# Designing a minibinder for a YciI family protein

The target is a YciI family protein from Reichenbachiella sp.

Target sequence: MKTVYTISLVLVWFILSPIDLQAQGVASQPYRQYCFVELMPNDSIAFGEEEARSIQVRHMVNIRRMVEEKKLLLAGPFMDGGGLFILNTSQLDEARLWVDSDPAVMAGRFKYKIKLWITEKGLLSLESN

Starting binder: MSKEEEFARIAKEFFPGNEEKALEAIRLYASGKIDEEEFLMRLSKAVDNPDDLAKSPPPPFLR

Predicted complex (target, then binder):
């Protein structure tokens, strides 16, 4: 009987302890989950020169639209091919819908992989250049 | 650095051999005379590989 009450008091105290508050604080810290997208060239598809230029232009117009709509936080090419997006969503299905609508993905110029990625909230907006 | 000097620097560094074509496109876009798609199409003709267009520093819509 006394042992049961002692255990219960310890559990209540532990739940309210600084460690529990720190755990809740860590859970409530300004960390944010984003979708990291790796875009990879699809070398199995060849495009004529005019078509390749048109696809690239429409891809870059879409990137700008996604930034304006606050869906895309970062985009950039890898120097050796392909590139990355950081998307303003933690939902993989939503990220897939956004990337699937990219003209370069629709044309088969790029394949992609998506990973959930976590970082400190606000670090992706360090400067407004 | 003035905007015109920055435009000239970008054109020289990222569009070698096509600096004048690139600079004309940049000026037209910066003054509002052409839209974003026309701007990018003109720049795409100033690079040998259109994928390299995304490697130039800042097209206005990426930064």
């Amino acid at each position: 009987m006394k042992t049961v009450y002692t255990i219960s008091l310890v559990l209540v105290w532990f739940i309210l302890s600084p460690i529990d508050l720190q755990a809740q604080g860590v859970a409530s810290q300004p960390y944010r989950q984003y979708c990291f997208v790796e875009l990879m060239p699809n070398d199995s598809i060849a495009f004529g020169e005019e078509e390749a230029r048109s696809i690239q232009v429409r891809h870059m117009v879409n990137i700008r639209r996604m930034v304006e709509e606050k869906k895309l936080l970062l985009a950039g090419p890898f120097m050796d091919g392909g590139g990355l997006f950081i998307l303003n969503t933690s939902q993989l299905d939503e990220a897939r819908l956004w990337v699937d609508s990219d003209p370069a993905v629709m044309a088969g110029r790029f394949k992609y992989k998506i990973k959930l990625w976590i970082t400190e909230k606000g670090l992706l907006s360090l400067e407004s250049n | 650095m003035s905007k015109e000097e920055e435009f000239a620097r970008i054109a020289k560094e990222f569009f070698p051999g096509n600096e004048e074509k690139a600079l004309e496109a940049i000026r037209l876009y910066a003054s509002g005379k052409i839209d974003e798609e026309e701007f990018l199409m003109r720049l795409s003709k100033a690079v040998d590989n259109p994928d390299d267009l995304a490697k130039s520093p800042p097209p206005p819509f990426l930064r």

All structures and binding effects here are computed, not measured, and may be mistaken.

## Trial 1

Problem: Binder E37 grazes target V57 and V61, while binder L53 rests against target M60. What follows from E to Q at position 37 and L to Q at position 53?

Solution: The pair is predicted to be strongly deleterious, leaving no reliable pose. A polar amide may suit M60 poorly, though neither swap is tested alone.

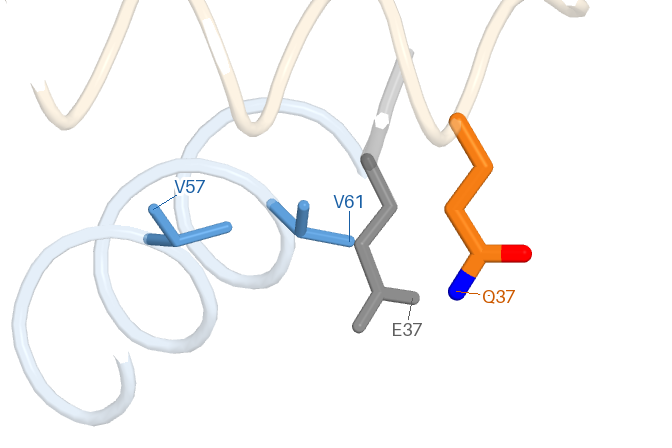
Binder E37 to Q is overlaid on the parent's pose near target V57 and V61, with the old side chain gray, the new orange and target residues blue. These views use one predicted model apiece and draw its polar contacts as dashes; the text counts only contacts that most of the models share.

## Trial 2

Problem: Binder loop residues P58 and P59 make no lasting target contact. How does P to F at both positions fare?

Solution: It ranks higher and becomes the parent. F59 lies against target M60, I63, A75 and G76, while F58 only brushes M60. Binder E37 and P60 gain contacts as A54 and K55 lose some. Covering this nonpolar patch between helix and strand probably helps.

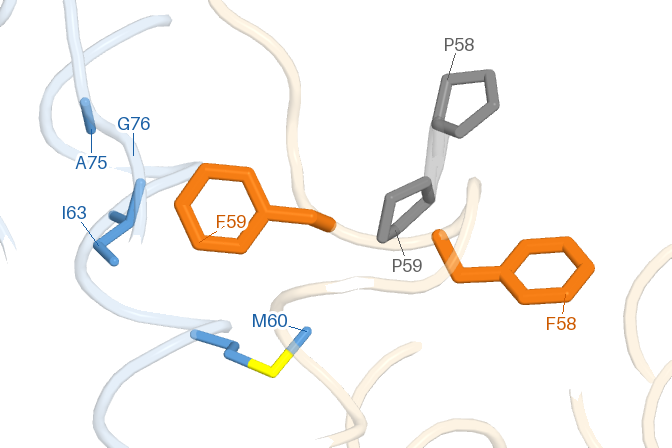
Both P to F swaps appear with target M60, I63, A75 and G76.

## Trial 3

Problem: Binder M41, in helix 3, touches target S54 and V57. What does M to Y at position 41 do?

Solution: The variant ranks far lower and has no dependable pose. A rigid ring may fit the target helix less well than flexible methionine.

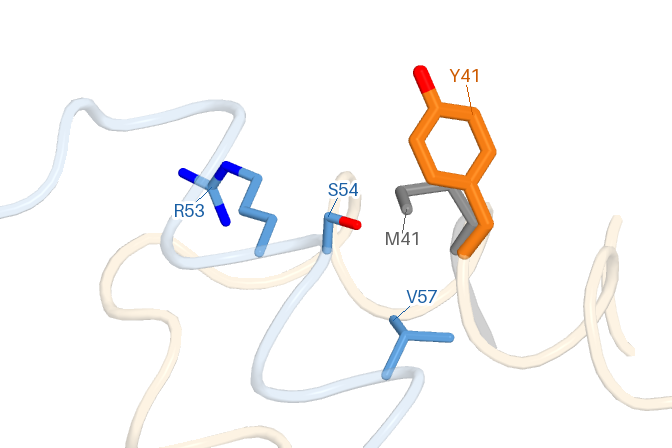
Binder M41 to Y is overlaid on the parent's pose beside target R53, S54 and V57.

## Trial 4

Problem: Binder K55, in helix 4, touches target M79 and hydrogen-bonds to its backbone; loop residue L62 skims target A75. What about K to Y at position 55 with L to I at position 62?

Solution: The pair is predicted to be beneficial and is carried forward. Y55 covers target P77 and M79 and hydrogen-bonds to the F78 backbone, I62 meets target L74, and binder M41 reaches target R53. Tyrosine's ring and hydroxyl plausibly suit this strand, but either swap could contribute.

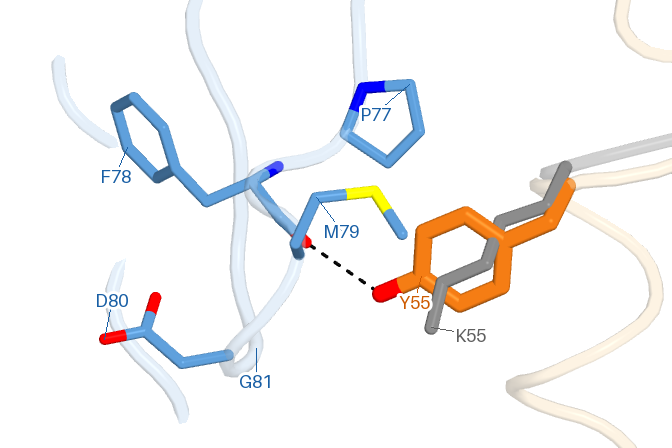
Binder K55 to Y is shown with target P77, F78 and M79.

## Trial 5

Problem: Binder M41 contacts target R53, S54 and V57; binder F59 covers target M60, I63 and A75 through P77. How do M to K at position 41 and F to T at position 59 fare?

Solution: They rank far lower, with no trustworthy pose. Lysine may repel R53, and threonine is probably too small for the patch.

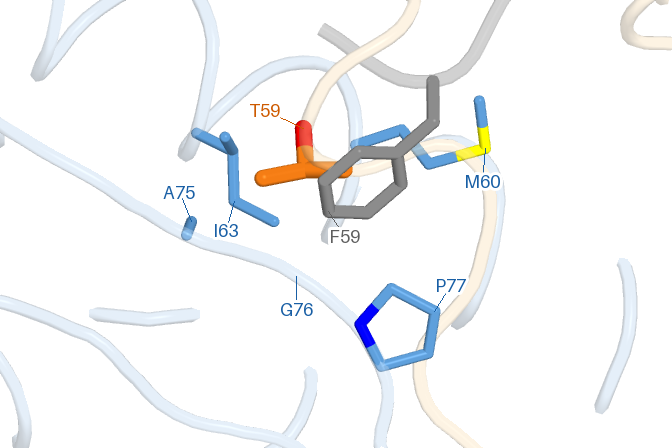
Binder F59 to T appears with target M60, I63, A75, G76 and P77.

## Trial 6

Problem: Binder A54 touches target P77, which binder F59 also covers. What follows from A to L at position 54 and F to I at position 59?

Solution: The predicted effect is strongly deleterious. The pose shifts: L54 keeps P77, but I59 only grazes target R64, and binder Y55 loses its hydrogen bond. Hydrophobicity alone may not replace a flat ring, though L54 could share the blame.

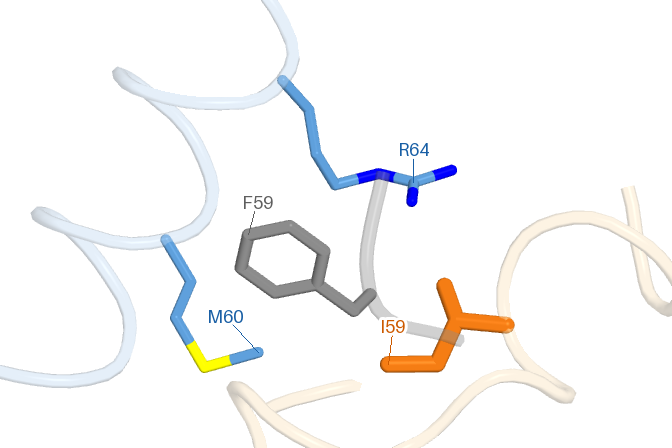
Binder F59 to I is shown near target M60 and R64, with the parent overlaid on the new pose.

## Trial 7

Problem: Binder M41 lies against target R53, S54 and V57. What does M to Y at position 41 do in this parent?

Solution: It ranks lower. Y41 keeps R53 and hydrogen-bonds to target E50 but leaves S54 and V57. Binder K45 gains contact with R53, while binder V47 loses its backbone bond to it. The gains apparently do not repay these losses.

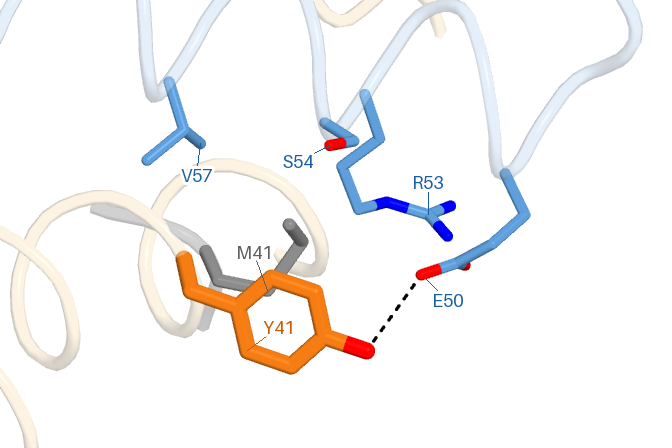
Binder M41 to Y appears with target E50, R53, S54 and V57.

## Trial 8

Problem: Binder F59 spans the patch from target M60 to P77. What is the effect of F to R at position 59?

Solution: This swap is predicted to be deleterious. R59 retains only P77, suggesting that a charged chain cannot cover this nonpolar surface as a ring does.

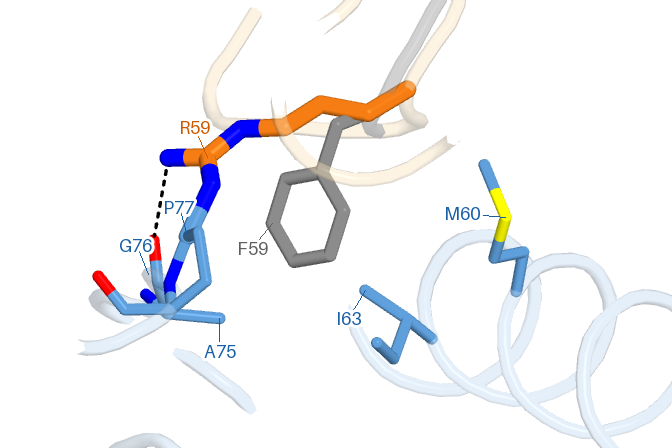
Binder F59 to R is drawn with target M60, I63, A75, G76 and P77.

## Trial 9

Problem: Binder E36, in helix 3, forms a salt bridge with target R64, and binder F59 fills its patch. How do E to K at position 36 and F to Y at position 59 fare?

Solution: The variant ranks far lower. K36 touches target V61 instead. Y59 leaves the strand, contacting target M60, I63 and R64 and hydrogen-bonding to the M60 backbone. Reversing the charge beside R64 is a plausible cause, though not isolated.

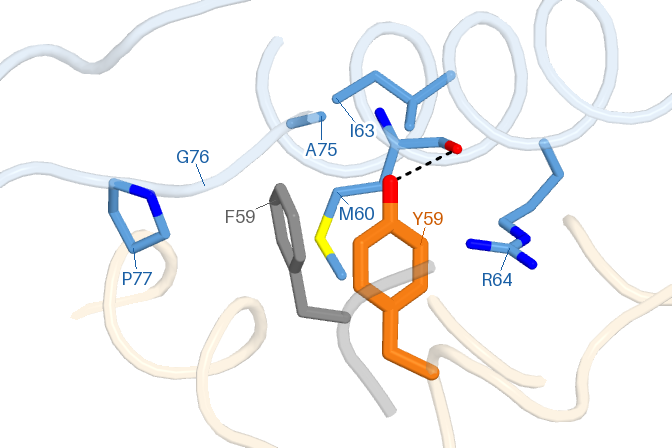
Binder F59 to Y is shown with target M60, I63, R64 and A75 through P77.

## Trial 10

Problem: Binder P50, in helix 4, touches target A52, R53 and Q56; binder loop residue P60 touches target M60, I63 and R64. What about P to Q at position 50 with P to E at position 60?

Solution: Together they are predicted to be strongly deleterious, and no pose is convincing. Both swaps remove a nonpolar ring and may loosen the backbone.

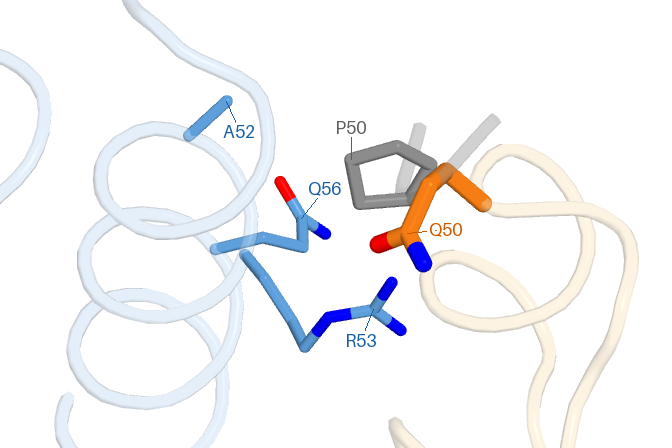
Binder P50 to Q appears with target A52, R53 and Q56.

## Trial 11

Problem: Binder M41 meets target R53, S54 and V57, and binder I62 meets target L74. What follows from M to R at position 41 and I to L at position 62?

Solution: The pair ranks lower. R41 only brushes V57, and L62 skims target V67 and L73 through A75. Looser packing probably outweighs a new backbone bond from binder D48 to target R53.

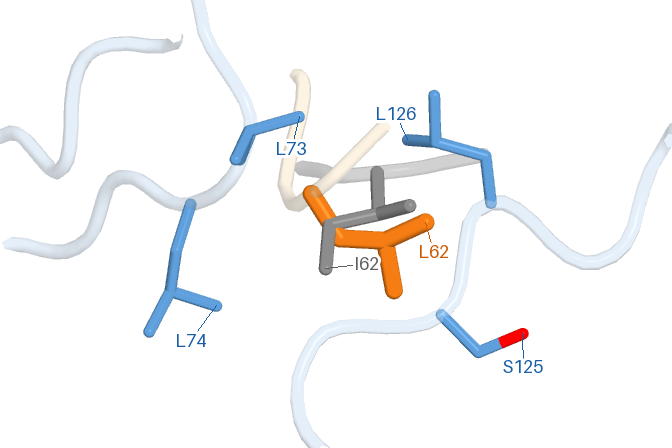
Binder I62 to L is drawn with target L73, L74, S125 and L126.

## Trial 12

Problem: In the binder's loop, F58 grazes target M60 and F61 touches target P77. How do F to M at position 58 and F to Y at position 61 fare?

Solution: They rank far lower. The pose moves, neither new residue holds a contact, and binder F59 loses target A75 through P77. One or both original rings may help position the loop.

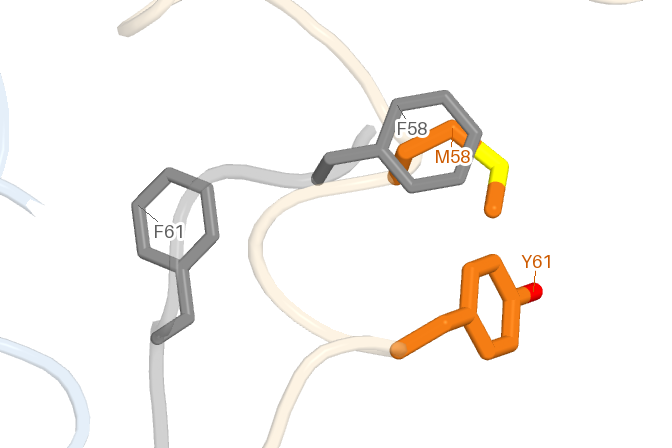
Binder F58 to M and F61 to Y are shown with the parent overlaid on the new pose and no target residue close enough to draw.

## Trial 13

Problem: Binder L40, in helix 3, rests on target V57 and M60, and binder I62 on target L74. What about L to G at position 40 with I to V at position 62?

Solution: The prediction is strongly deleterious, without a reliable pose. Both swaps remove nonpolar bulk, and glycine may also destabilize the helix.

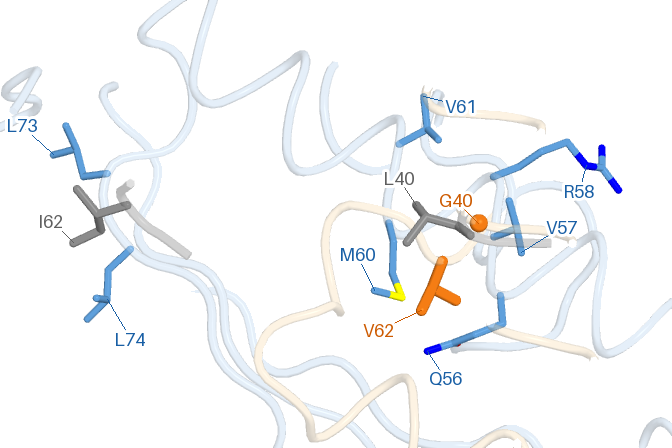
Binder L40 to G and I62 to V are overlaid on the parent's pose near target V57, M60 and L74.

## Trial 14

Problem: Binder D51, in helix 4, forms a salt bridge with target R109. What does D to W at position 51 do?

Solution: It is predicted to be beneficial, making this variant the parent. W51 nestles against target F47, A52, I55, Q56 and R109. Burying the broad ring probably outweighs losing the salt bridge, binder M41's contact with target S54 and binder V47's backbone bond to target R53.

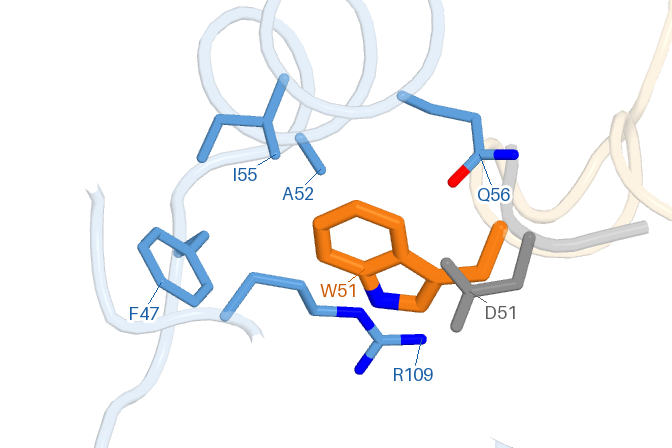
Binder D51 to W appears with target F47, A52, I55, Q56 and R109.

## Trial 15

Problem: Binder L40 and L53 both touch target M60, and L40 also touches target V57. How do L to F at position 40 and L to I at position 53 fare?

Solution: The variant ranks far lower. Both positions keep their partners, F40 adding target V61 and I53 adding target Q56, so the contacts do not explain the drop.

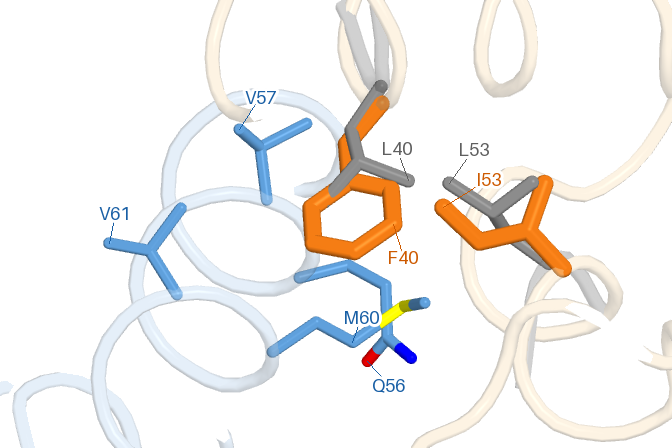
Binder L40 to F and L53 to I are drawn with target Q56, V57, M60 and V61.

## Trial 16

Problem: Binder loop residue D48 brushes target E49, and binder F59 covers its patch. What follows from D to E at position 48 and F to Y at position 59?

Solution: The pair is predicted to be neutral, and the parent stays. Both positions keep their contacts. Tyrosine thus seems tolerated at 59, which points toward the swap at 36 in trial 9, although the parents differ.

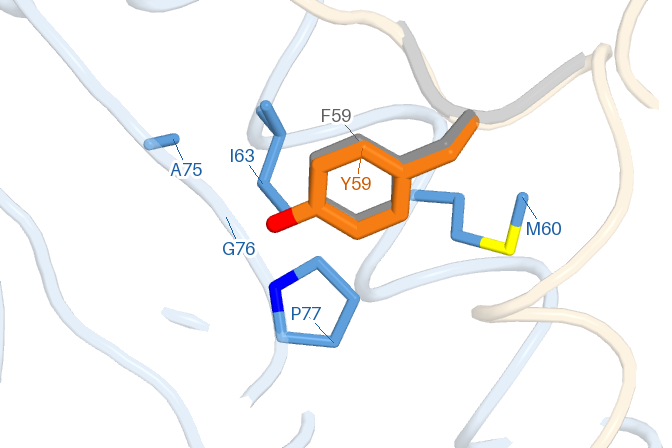
Binder F59 to Y appears with target M60, I63, A75, G76 and P77.

## Trial 17

Problem: Binder D48 skims target E49, and binder L53 rests on target M60. What about D to A at position 48 with L to F at position 53?

Solution: They rank far lower. F53 adds target Q56 and V57, and the backbones of binder V47 and A48 bond to target R53, which loses its packing against binder S44 and K45. The ring may crowd the helices, but the contacts leave the cause unclear.

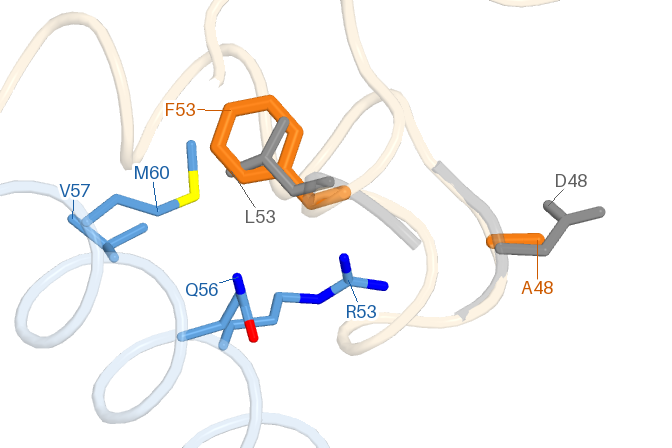
Binder D48 to A and L53 to F are shown with target R53, Q56, V57 and M60.

## What this target wants

The best design comes from trial 14 and carries the swaps of trials 2, 4 and 14. It ranks far higher than the start, with a confidently predicted interface.

Final binder: MSKEEEFARIAKEFFPGNEEKALEAIRLYASGKIDEEEFLMRLSKAVDNPWDLAYSPFFPFIR

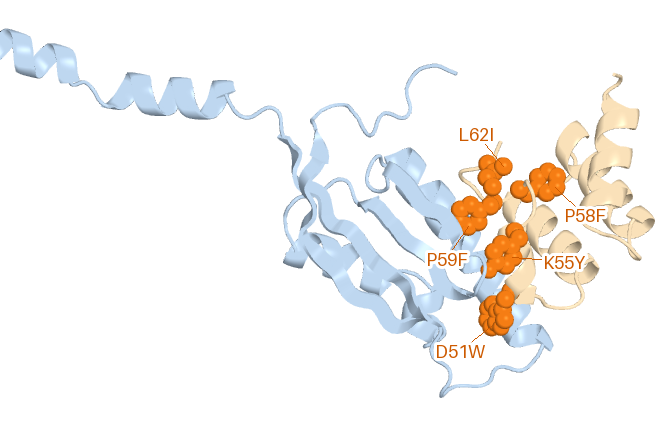
The final complex shows the target in pale blue and the binder in pale orange, with changed side chains as orange spheres.

The predictions favor aromatic side chains at three binder positions: W51 beside target F47 and I55, Y55 along target P77 to M79, and F or Y at 59 between target I63 and the strand. Along the target helix, they favor keeping binder L40, M41 and L53 against V57 and M60, and acidic binder E36 opposite R64. Binder P50, F58, P60, F61 and I62 also seem worth keeping, though the evidence comes only from paired swaps.

They disfavor nonaromatic residues at 59, tyrosine at 41 and, less certainly, positive charge at 36 or 41. Every variant that replaces the leucine at 40 or 53 ranks far lower, even when it gains contacts.